# Side-chain swaps in a minibinder against HPr

The target was the HPr family phosphocarrier protein from Collinsella intestinalis.

Target sequence: MVSDKATLVNPQGLHMRPAGLFASTMGKFASEVTVVAPDKEVNGKSPMALMAAGIPCGTEVEVKCDGADEKEALAAAIELIKSGLGE

Starting binder sequence: DEIERILSKIKPGKLENVAKFMILVAEQSVPNKRARRRLLRELRKLLREIKKNKKKSEKYRRKLIRIARKIKKEISPEDFRMFLKILVIHFVNN

Here is the predicted structure of the unmutated complex.
């Protein structure tokens, strides 16, 4: 298992389009992906769970990846967050 | 009709969660305040009906299709493409 932290920089945080982009990208990897915020842990491959969590812009999250491709999954997740999740 | 095609593939047992998903979409992605309130009212009423009686799934599917068409009219093309993508990935293929 590997993990790293990144801060959401896109204005609306994990609303529908960012959540969908994150979950669909993570779905390409075999590894389990968990997004950890201060009060919650969310399945990073579930767009509905990400949307329902309501994680706003400015939140520092920890991404945990566990699996055969965990390093590649983590790198992709952190890059998506740092780039603003398509916003 | 792509909305009808996709929603027709969703198992009856998942329609409650589709309604919950559409509530999140209306809250997060419908910019017109009046349209958003009307959509949320319709969806919350439908969610209560589904929870009360799960045997009328085809009636609920038809209502969800109608509401999805209203959502399409109220959100951007980019948001609508993501709405459909999530339906397929999360509710059809799973």
């Amino acid at each position: 298992m590997v993990s790293d932290k990144a801060t959401l920089v896109n204005p609306q945080g994990l609303h529908m389009r960012p959540a969908g982009l994150f979950a669909s990208t993570m779905g390409k990897f075999a590894s389990e992906v968990t997004v950890v915020a201060p009060d919650k842990e969310v399945n990073g491959k579930s767009p509905m769970a990400l949307m329902a969590a309501g994680i706003p812009c400015g939140t520092e999250v920890e991404v945990k990846c566990d699996g055969a491709d965990e390093k590649e999954a983590l790198a992709a997740a952190i890059e998506l967050i740092k780039s603003g999740l398509g916003e | 009709d792509e909305i009808e095609r996709i929603l027709s593939k969703i198992k009856p047992g998942k329609l409650e969660n589709v309604a919950k998903f559409m509530i999140l979409v209306a809250e997060q992605s419908v910019p017109n305040k009046r349209a958003r309130r009307r959509l949320l009212r319709e969806l919350r009423k439908l969610l209560r009906e589904i929870k009360k009686n799960k045997k009328k799934s085809e009636k609920y599917r038809r209502k969800l299709i109608r509401i999805a068409r209203k959502i399409k009219k109220e959100i951007s093309p980019e948001d609508f493409r993501m709405f459909l993508k999530i339906l397929v990935i999360h509710f059809v293929n799973n």

All structures and effects of sequence changes were inferred from computational predictions, not measured.

## 1. I86→N

With I86→N, the binder was predicted to rank far below the parent, meaning the best design so far, here the starting sequence. In the binder's helix 5, I86 had rested against target M16, G20 and P47. Asparagine is similar in size but polar, and this nonpolar patch probably offered little to repay its loss of water. The candidate could not be placed reliably on the target, so isoleucine stayed.

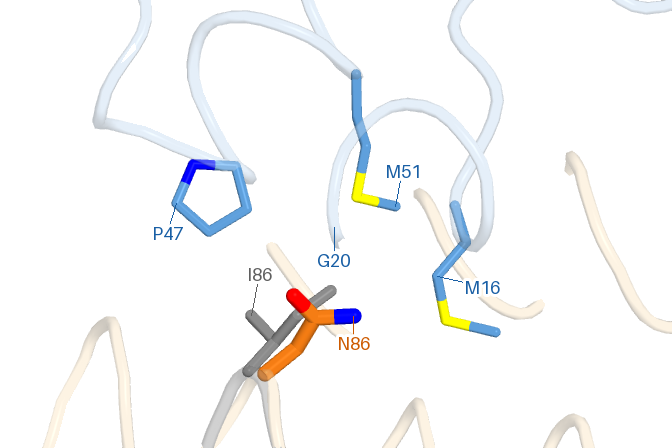
Binder swap I86→N laid onto the parent's pose, with the old side chain gray, the new one orange and target M16, G20, P47 and M51 blue. Each close-up shows one of several predicted models, with close polar atoms joined by dashes; the text counts only contacts that most of the models share.

## 2. L24→W

Checked in silico, L24→W looked like a large downgrade. L24, in the binder's helix 2, had touched target M51 and A52. Tryptophan instead met target M16, P47, M48 and M51 and hydrogen-bonded to the M16 backbone, but the binder now sat differently. The bulky ring may not have fitted the original arrangement, and its new contacts did not make for a better design.

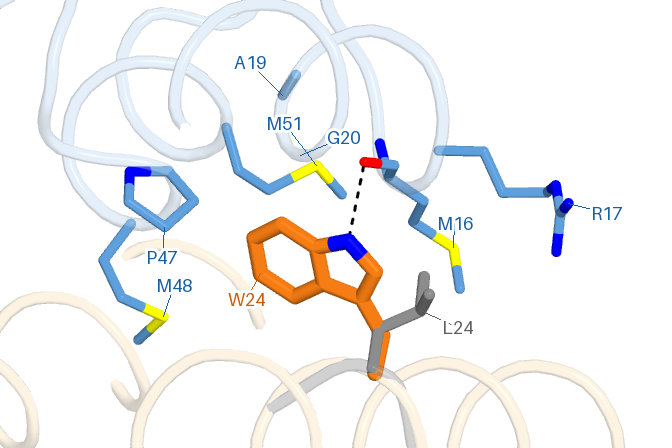
Binder swap L24→W, with the parent laid onto the new pose, beside target M16, P47, M48, M51 and their neighbours.

## 3. M82→L

M82→L was likely a major setback. Binder M82, on helix 5, had lain across target M16, R17 and G20, whereas leucine reached only M16 and R17. Binder S76 gained a hydrogen bond to target R17, but binder E78 and F83 lost touch with target R17 and M16, respectively. Glycine leaves room on a helix surface, and the shorter, branched leucine perhaps could not extend into that space.

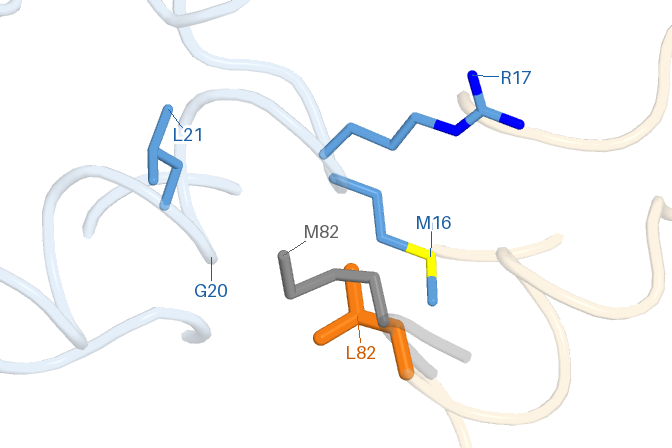
Binder swap M82→L beside target M16, R17, G20 and L21.

## 4. H90→L

Applied to the parent, H90→L strongly disfavored predicted binding. Binder H90, on helix 5, had leaned on target P47, and with leucine no dependable arrangement of the complex emerged. A hydrophobic side chain might seem a natural partner for proline, but the result suggested that histidine's polarity or shape mattered here.

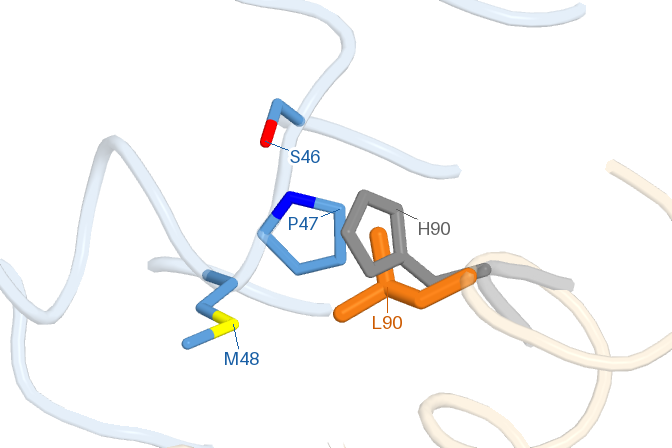
Binder swap H90→L laid onto the parent's pose, near target S46, P47 and M48.

## 5. D79→L

With D79→L, the binder likely ranked far below the parent. Binder D79, on helix 5, had formed a salt bridge with target R17 while touching target M16. Leucine could in principle sit against methionine, but it offers no negative charge to pair with arginine. That loss plausibly explained why the binder's position became uncertain.

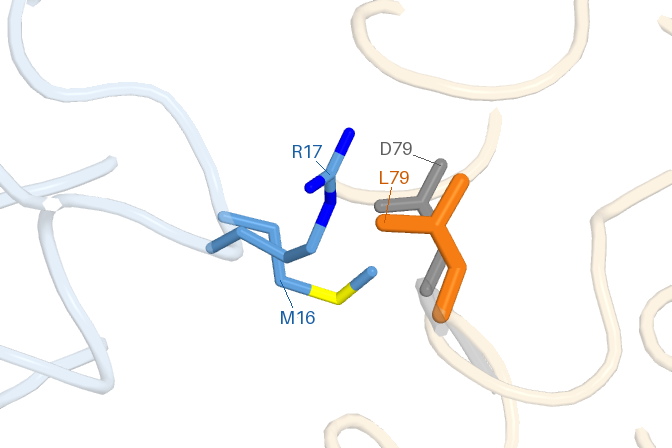
Binder swap D79→L laid onto the parent's pose, beside target M16 and R17.

## 6. K20→M/E78→Q/F91→M

In the computed comparison, K20→M/E78→Q/F91→M looked like a severe downgrade. Binder K20, on helix 2, had only grazed target M48, while E78 and F91, on the binder's helix 5, had contacted target R17 and M48, respectively. The swaps removed a positive charge, a negative charge near the arginine and an aromatic ring. With no trustworthy complex to inspect, the damage could not be assigned to any one of them.

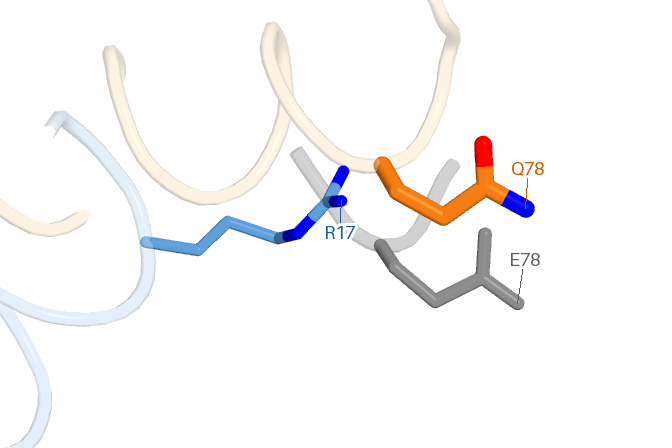
Binder swap E78→Q beside target R17.

## 7. S29→E/N53→G/M82→W

S29→E/N53→G/M82→W was likely an improvement, and this candidate became the parent. On the binder's helix 2, S29 had scarcely reached target M16. The longer glutamate lay against target H15 and M16 and hydrogen-bonded to H15 and the M16 backbone, while binder Q28 gave up its own bond to that backbone.

Binder W82 kept methionine's contacts with target R17 and G20 and traded M16 for L21, a broad ring being a plausible cover for the surface around a glycine. Binder position 53, in a loop, had no lasting contact before or after. The changes at 29 and 82 offered the readiest explanations, but their contributions could not be separated.

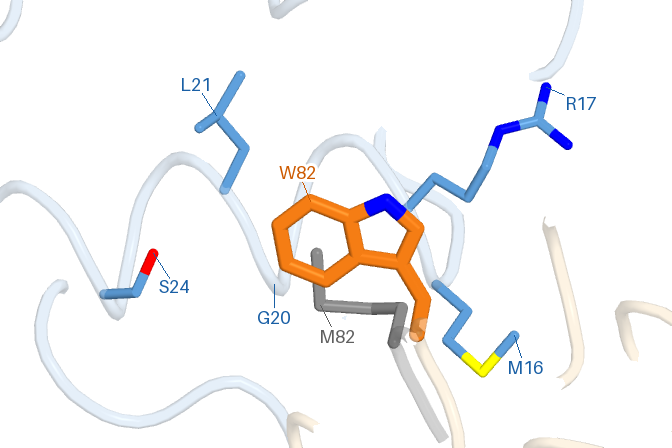
Binder swap M82→W among target M16, R17, G20, L21 and S24.

## 8. R81→E

Applied to the new parent, R81→E was predicted to be roughly binding-neutral. Although binder position 81 lay on helix 5 next to W82, neither arginine nor glutamate engaged the target consistently, which probably explained why a charge reversal mattered so little. The swap was not kept.

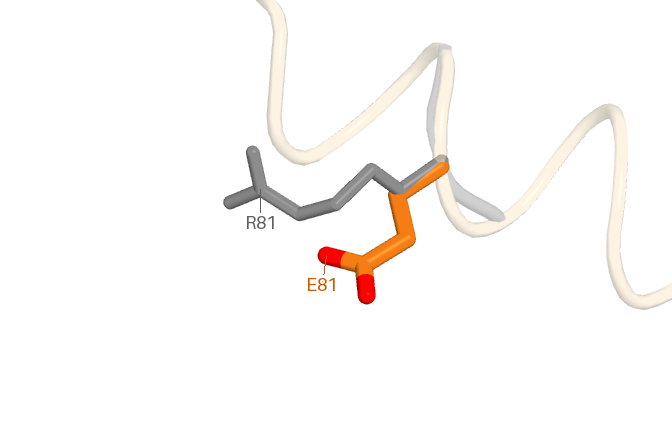
Binder swap R81→E, with no target residue near enough to be drawn.

## 9. E29→M

With E29→M, the binder was expected to rank far below the parent. Binder E29 had hydrogen-bonded to target H15 and the M16 backbone, and the methionine variant found no convincing placement. Methionine retains a long side chain but lacks the carboxylate, suggesting that this site needed good hydrogen-bond acceptors as well as reach.

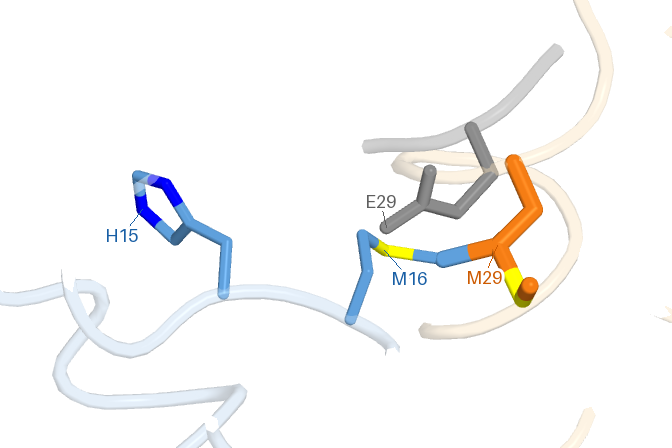
Binder swap E29→M beside target H15 and M16.

## 10. I86→N

Checked in silico again, now on the parent from candidate 7, I86→N looked like a large downgrade. This time the contacts could be read: binder N86 still touched target P47 but lacked isoleucine's contacts with M16 and G20. Binder K20 also parted from target M48. The same outcome in two backgrounds supported a need for a nonpolar side chain at 86.

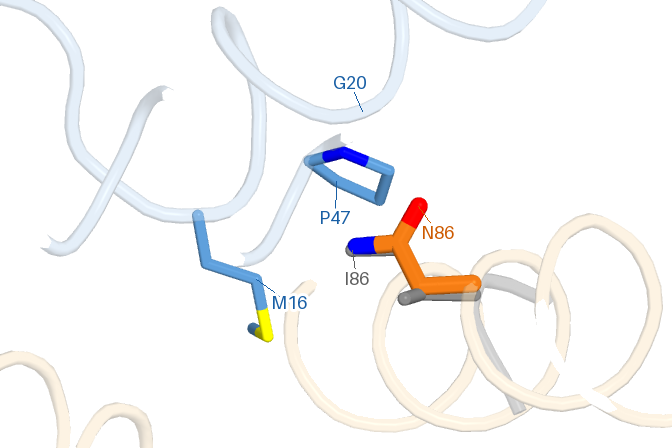
Binder swap I86→N beside target M16, G20 and P47.

## 11. N17→K

N17→K was a predicted improvement and was carried forward. At binder position 17, on helix 2, asparagine and lysine alike only brushed target M48. The differences appeared elsewhere: binder H90 gained a hydrogen bond to target S24, and binder F91 settled against target M48 as binder K20 lost that contact. A small shift of the interface was possible, but the lysine's own contacts did not explain the gain.

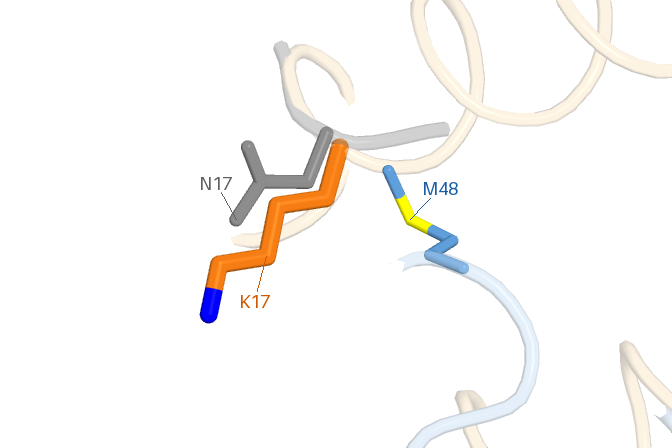
Binder swap N17→K near target M48.

## 12. E29→P

Applied to this parent, E29→P heavily disfavored binding in the model. Proline could not reproduce the hydrogen bonds from binder E29 to target H15 and the M16 backbone. Lacking a backbone amide hydrogen, it may also have disturbed the binder's helix 2, although the complex was too uncertain to show this.

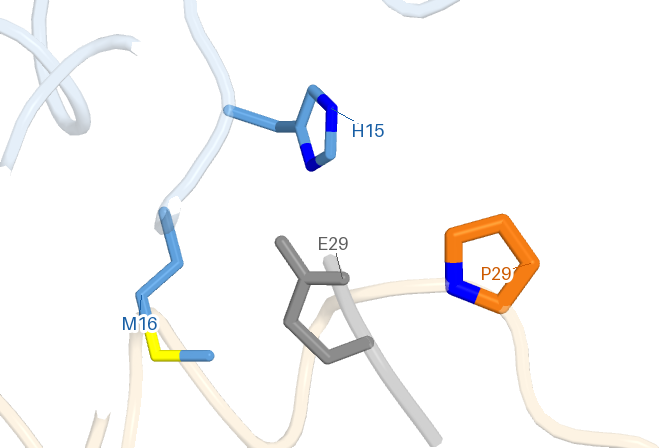
Binder swap E29→P laid onto the parent's pose, beside target H15 and M16.

## 13. F21→I/E29→Q/D79→Y

With F21→I/E29→Q/D79→Y, the binder likely fell far below the parent. Binder F21, on helix 2, had covered target M48 and M51, binder E29 had bonded to target H15 and M16, and binder D79 had paired with target R17. The candidate had no reliable docked position. Losing both carboxylates was a plausible cause, in line with the earlier single swaps, but the smaller side chain at 21 might also have contributed.

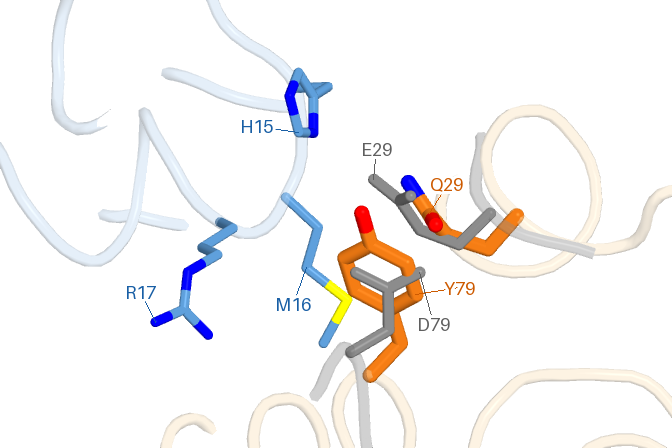
Binder swaps E29→Q/D79→Y beside target H15, M16 and R17.

## 14. H90→E

Checked computationally, H90→E looked like an upgrade, and this candidate became the parent. Binder H90 had touched target A23 and P47 and hydrogen-bonded to S24. Glutamate instead lay along target S46, P47 and M48, bonding to S46 and the M48 backbone. Binder I89 gained contact with target S24 and P47, while binder F91 left target M48.

Target P47 and M48 sat at the start of a helix, where backbone amide groups typically lack partners. A carboxylate suits such a site, which could explain why glutamate helped where leucine had hurt.

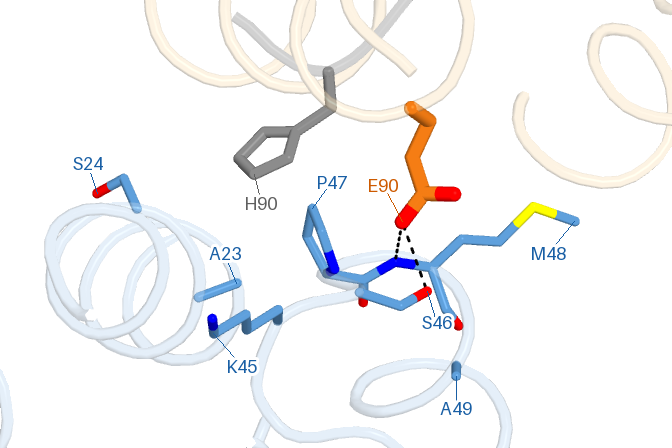
Binder swap H90→E with target A23, S24 and the stretch from K45 to A49.

## 15. E29→L/E78→Y/E90→F

E29→L/E78→Y/E90→F was likely a large setback. Binder L29 kept only a contact with target M16, and binder Y78 met target R17 as glutamate had. Binder F90 lay against target A23, S24 and P47, without the bonds to S46 and M48. Binder F91 regained target M48, but binder D79 and I89 lost target M16 and P47, respectively. The missing hydrogen bonds at 29 and 90 were a reasonable explanation, though none of these swaps was tested alone.

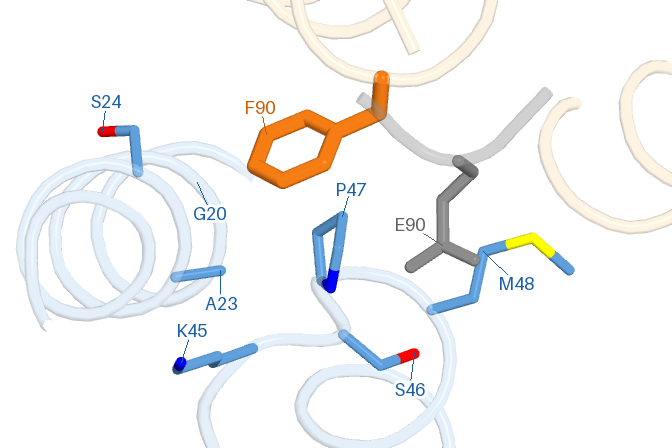
Binder swap E90→F near target A23, S24, S46, P47, M48 and their neighbours.

## 16. L24→Y/F83→W/K85→F

Applied to the parent, L24→Y/F83→W/K85→F sharply disfavored predicted binding. Binder L24 had spanned target M48, M51 and A52, but tyrosine retained only M51. Nearby, binder V25 lost target M16, and binder Q28 lost both its packing and its backbone hydrogen bond with target M51.

On helix 5, binder W83 kept contact with target M16, and binder F85 pressed on target S24, which lysine had only skimmed. Binder W82 and F91 picked up target M16 and M48, respectively. These gains apparently could not offset the losses along helix 2. As in candidate 2, a large ring at 24 was suspect, although here it was not isolated.

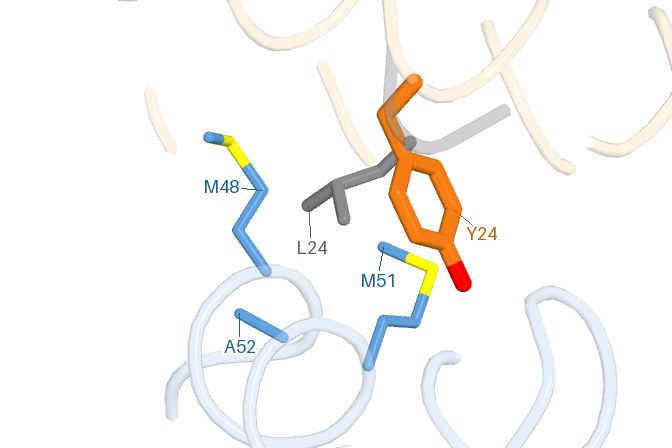
Binder swap L24→Y beside target M48, M51 and A52.

## 17. K17→R/F21→A/L24→N

With K17→R/F21→A/L24→N, the binder likely ranked below the parent. Binder K17 had by now come to rest on target M48, whereas arginine made no stable contact. Binder A21 kept target M48 but lost M51, and binder N24 only grazed target M51 and A52. Binder F91 regained target M48, while binder E29 and I86 no longer packed against target H15 and G20, respectively. Together, the swaps probably left too little nonpolar surface against the target's methionines.

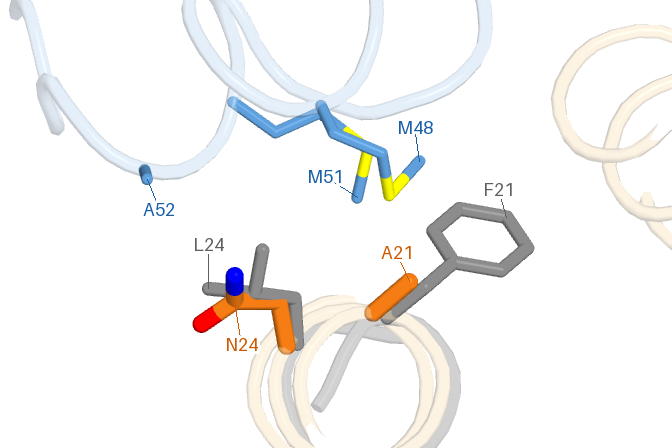
Binder swaps F21→A/L24→N beside target M48, M51 and A52.

## What this target wanted from a binder

The best design was candidate 14, which carried N17→K/S29→E/N53→G/M82→W/H90→E. It was predicted to rank far above the start, and its interface was modelled with confidence.

Final binder sequence: DEIERILSKIKPGKLEKVAKFMILVAEQEVPNKRARRRLLRELRKLLREIKKGKKKSEKYRRKLIRIARKIKKEISPEDFRWFLKILVIEFVNN

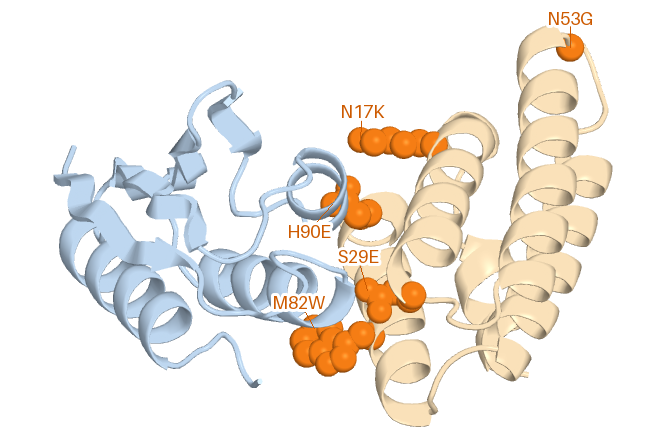
The whole final complex, with the target pale blue, the binder pale orange and the side chains that differ from the start as orange spheres.

The predictions favored a nonpolar core built from binder helices 2 and 5. Binder F21 and L24 covered target M48 and M51, binder V25 and F83 met target M16, and binder I86 spanned target M16, G20 and P47. Position 24 seemed to want a medium-sized hydrophobic side chain, and position 82 one long or broad enough to reach target G20.

Around that core, they favored carboxylates at particular binder positions: E29 for target H15 and the M16 backbone, D79 for target R17, and E90 for target S46 and the M48 backbone. Lysine was preferred to asparagine at binder position 17, for unclear reasons.

The predictions argued against replacing those carboxylates with hydrophobic groups, and against proline at binder position 29, leucine at 82, asparagine at 86 and a bulky ring at 24. On the weaker evidence of combined swaps, they also discouraged shrinking binder F21 or making L24 polar.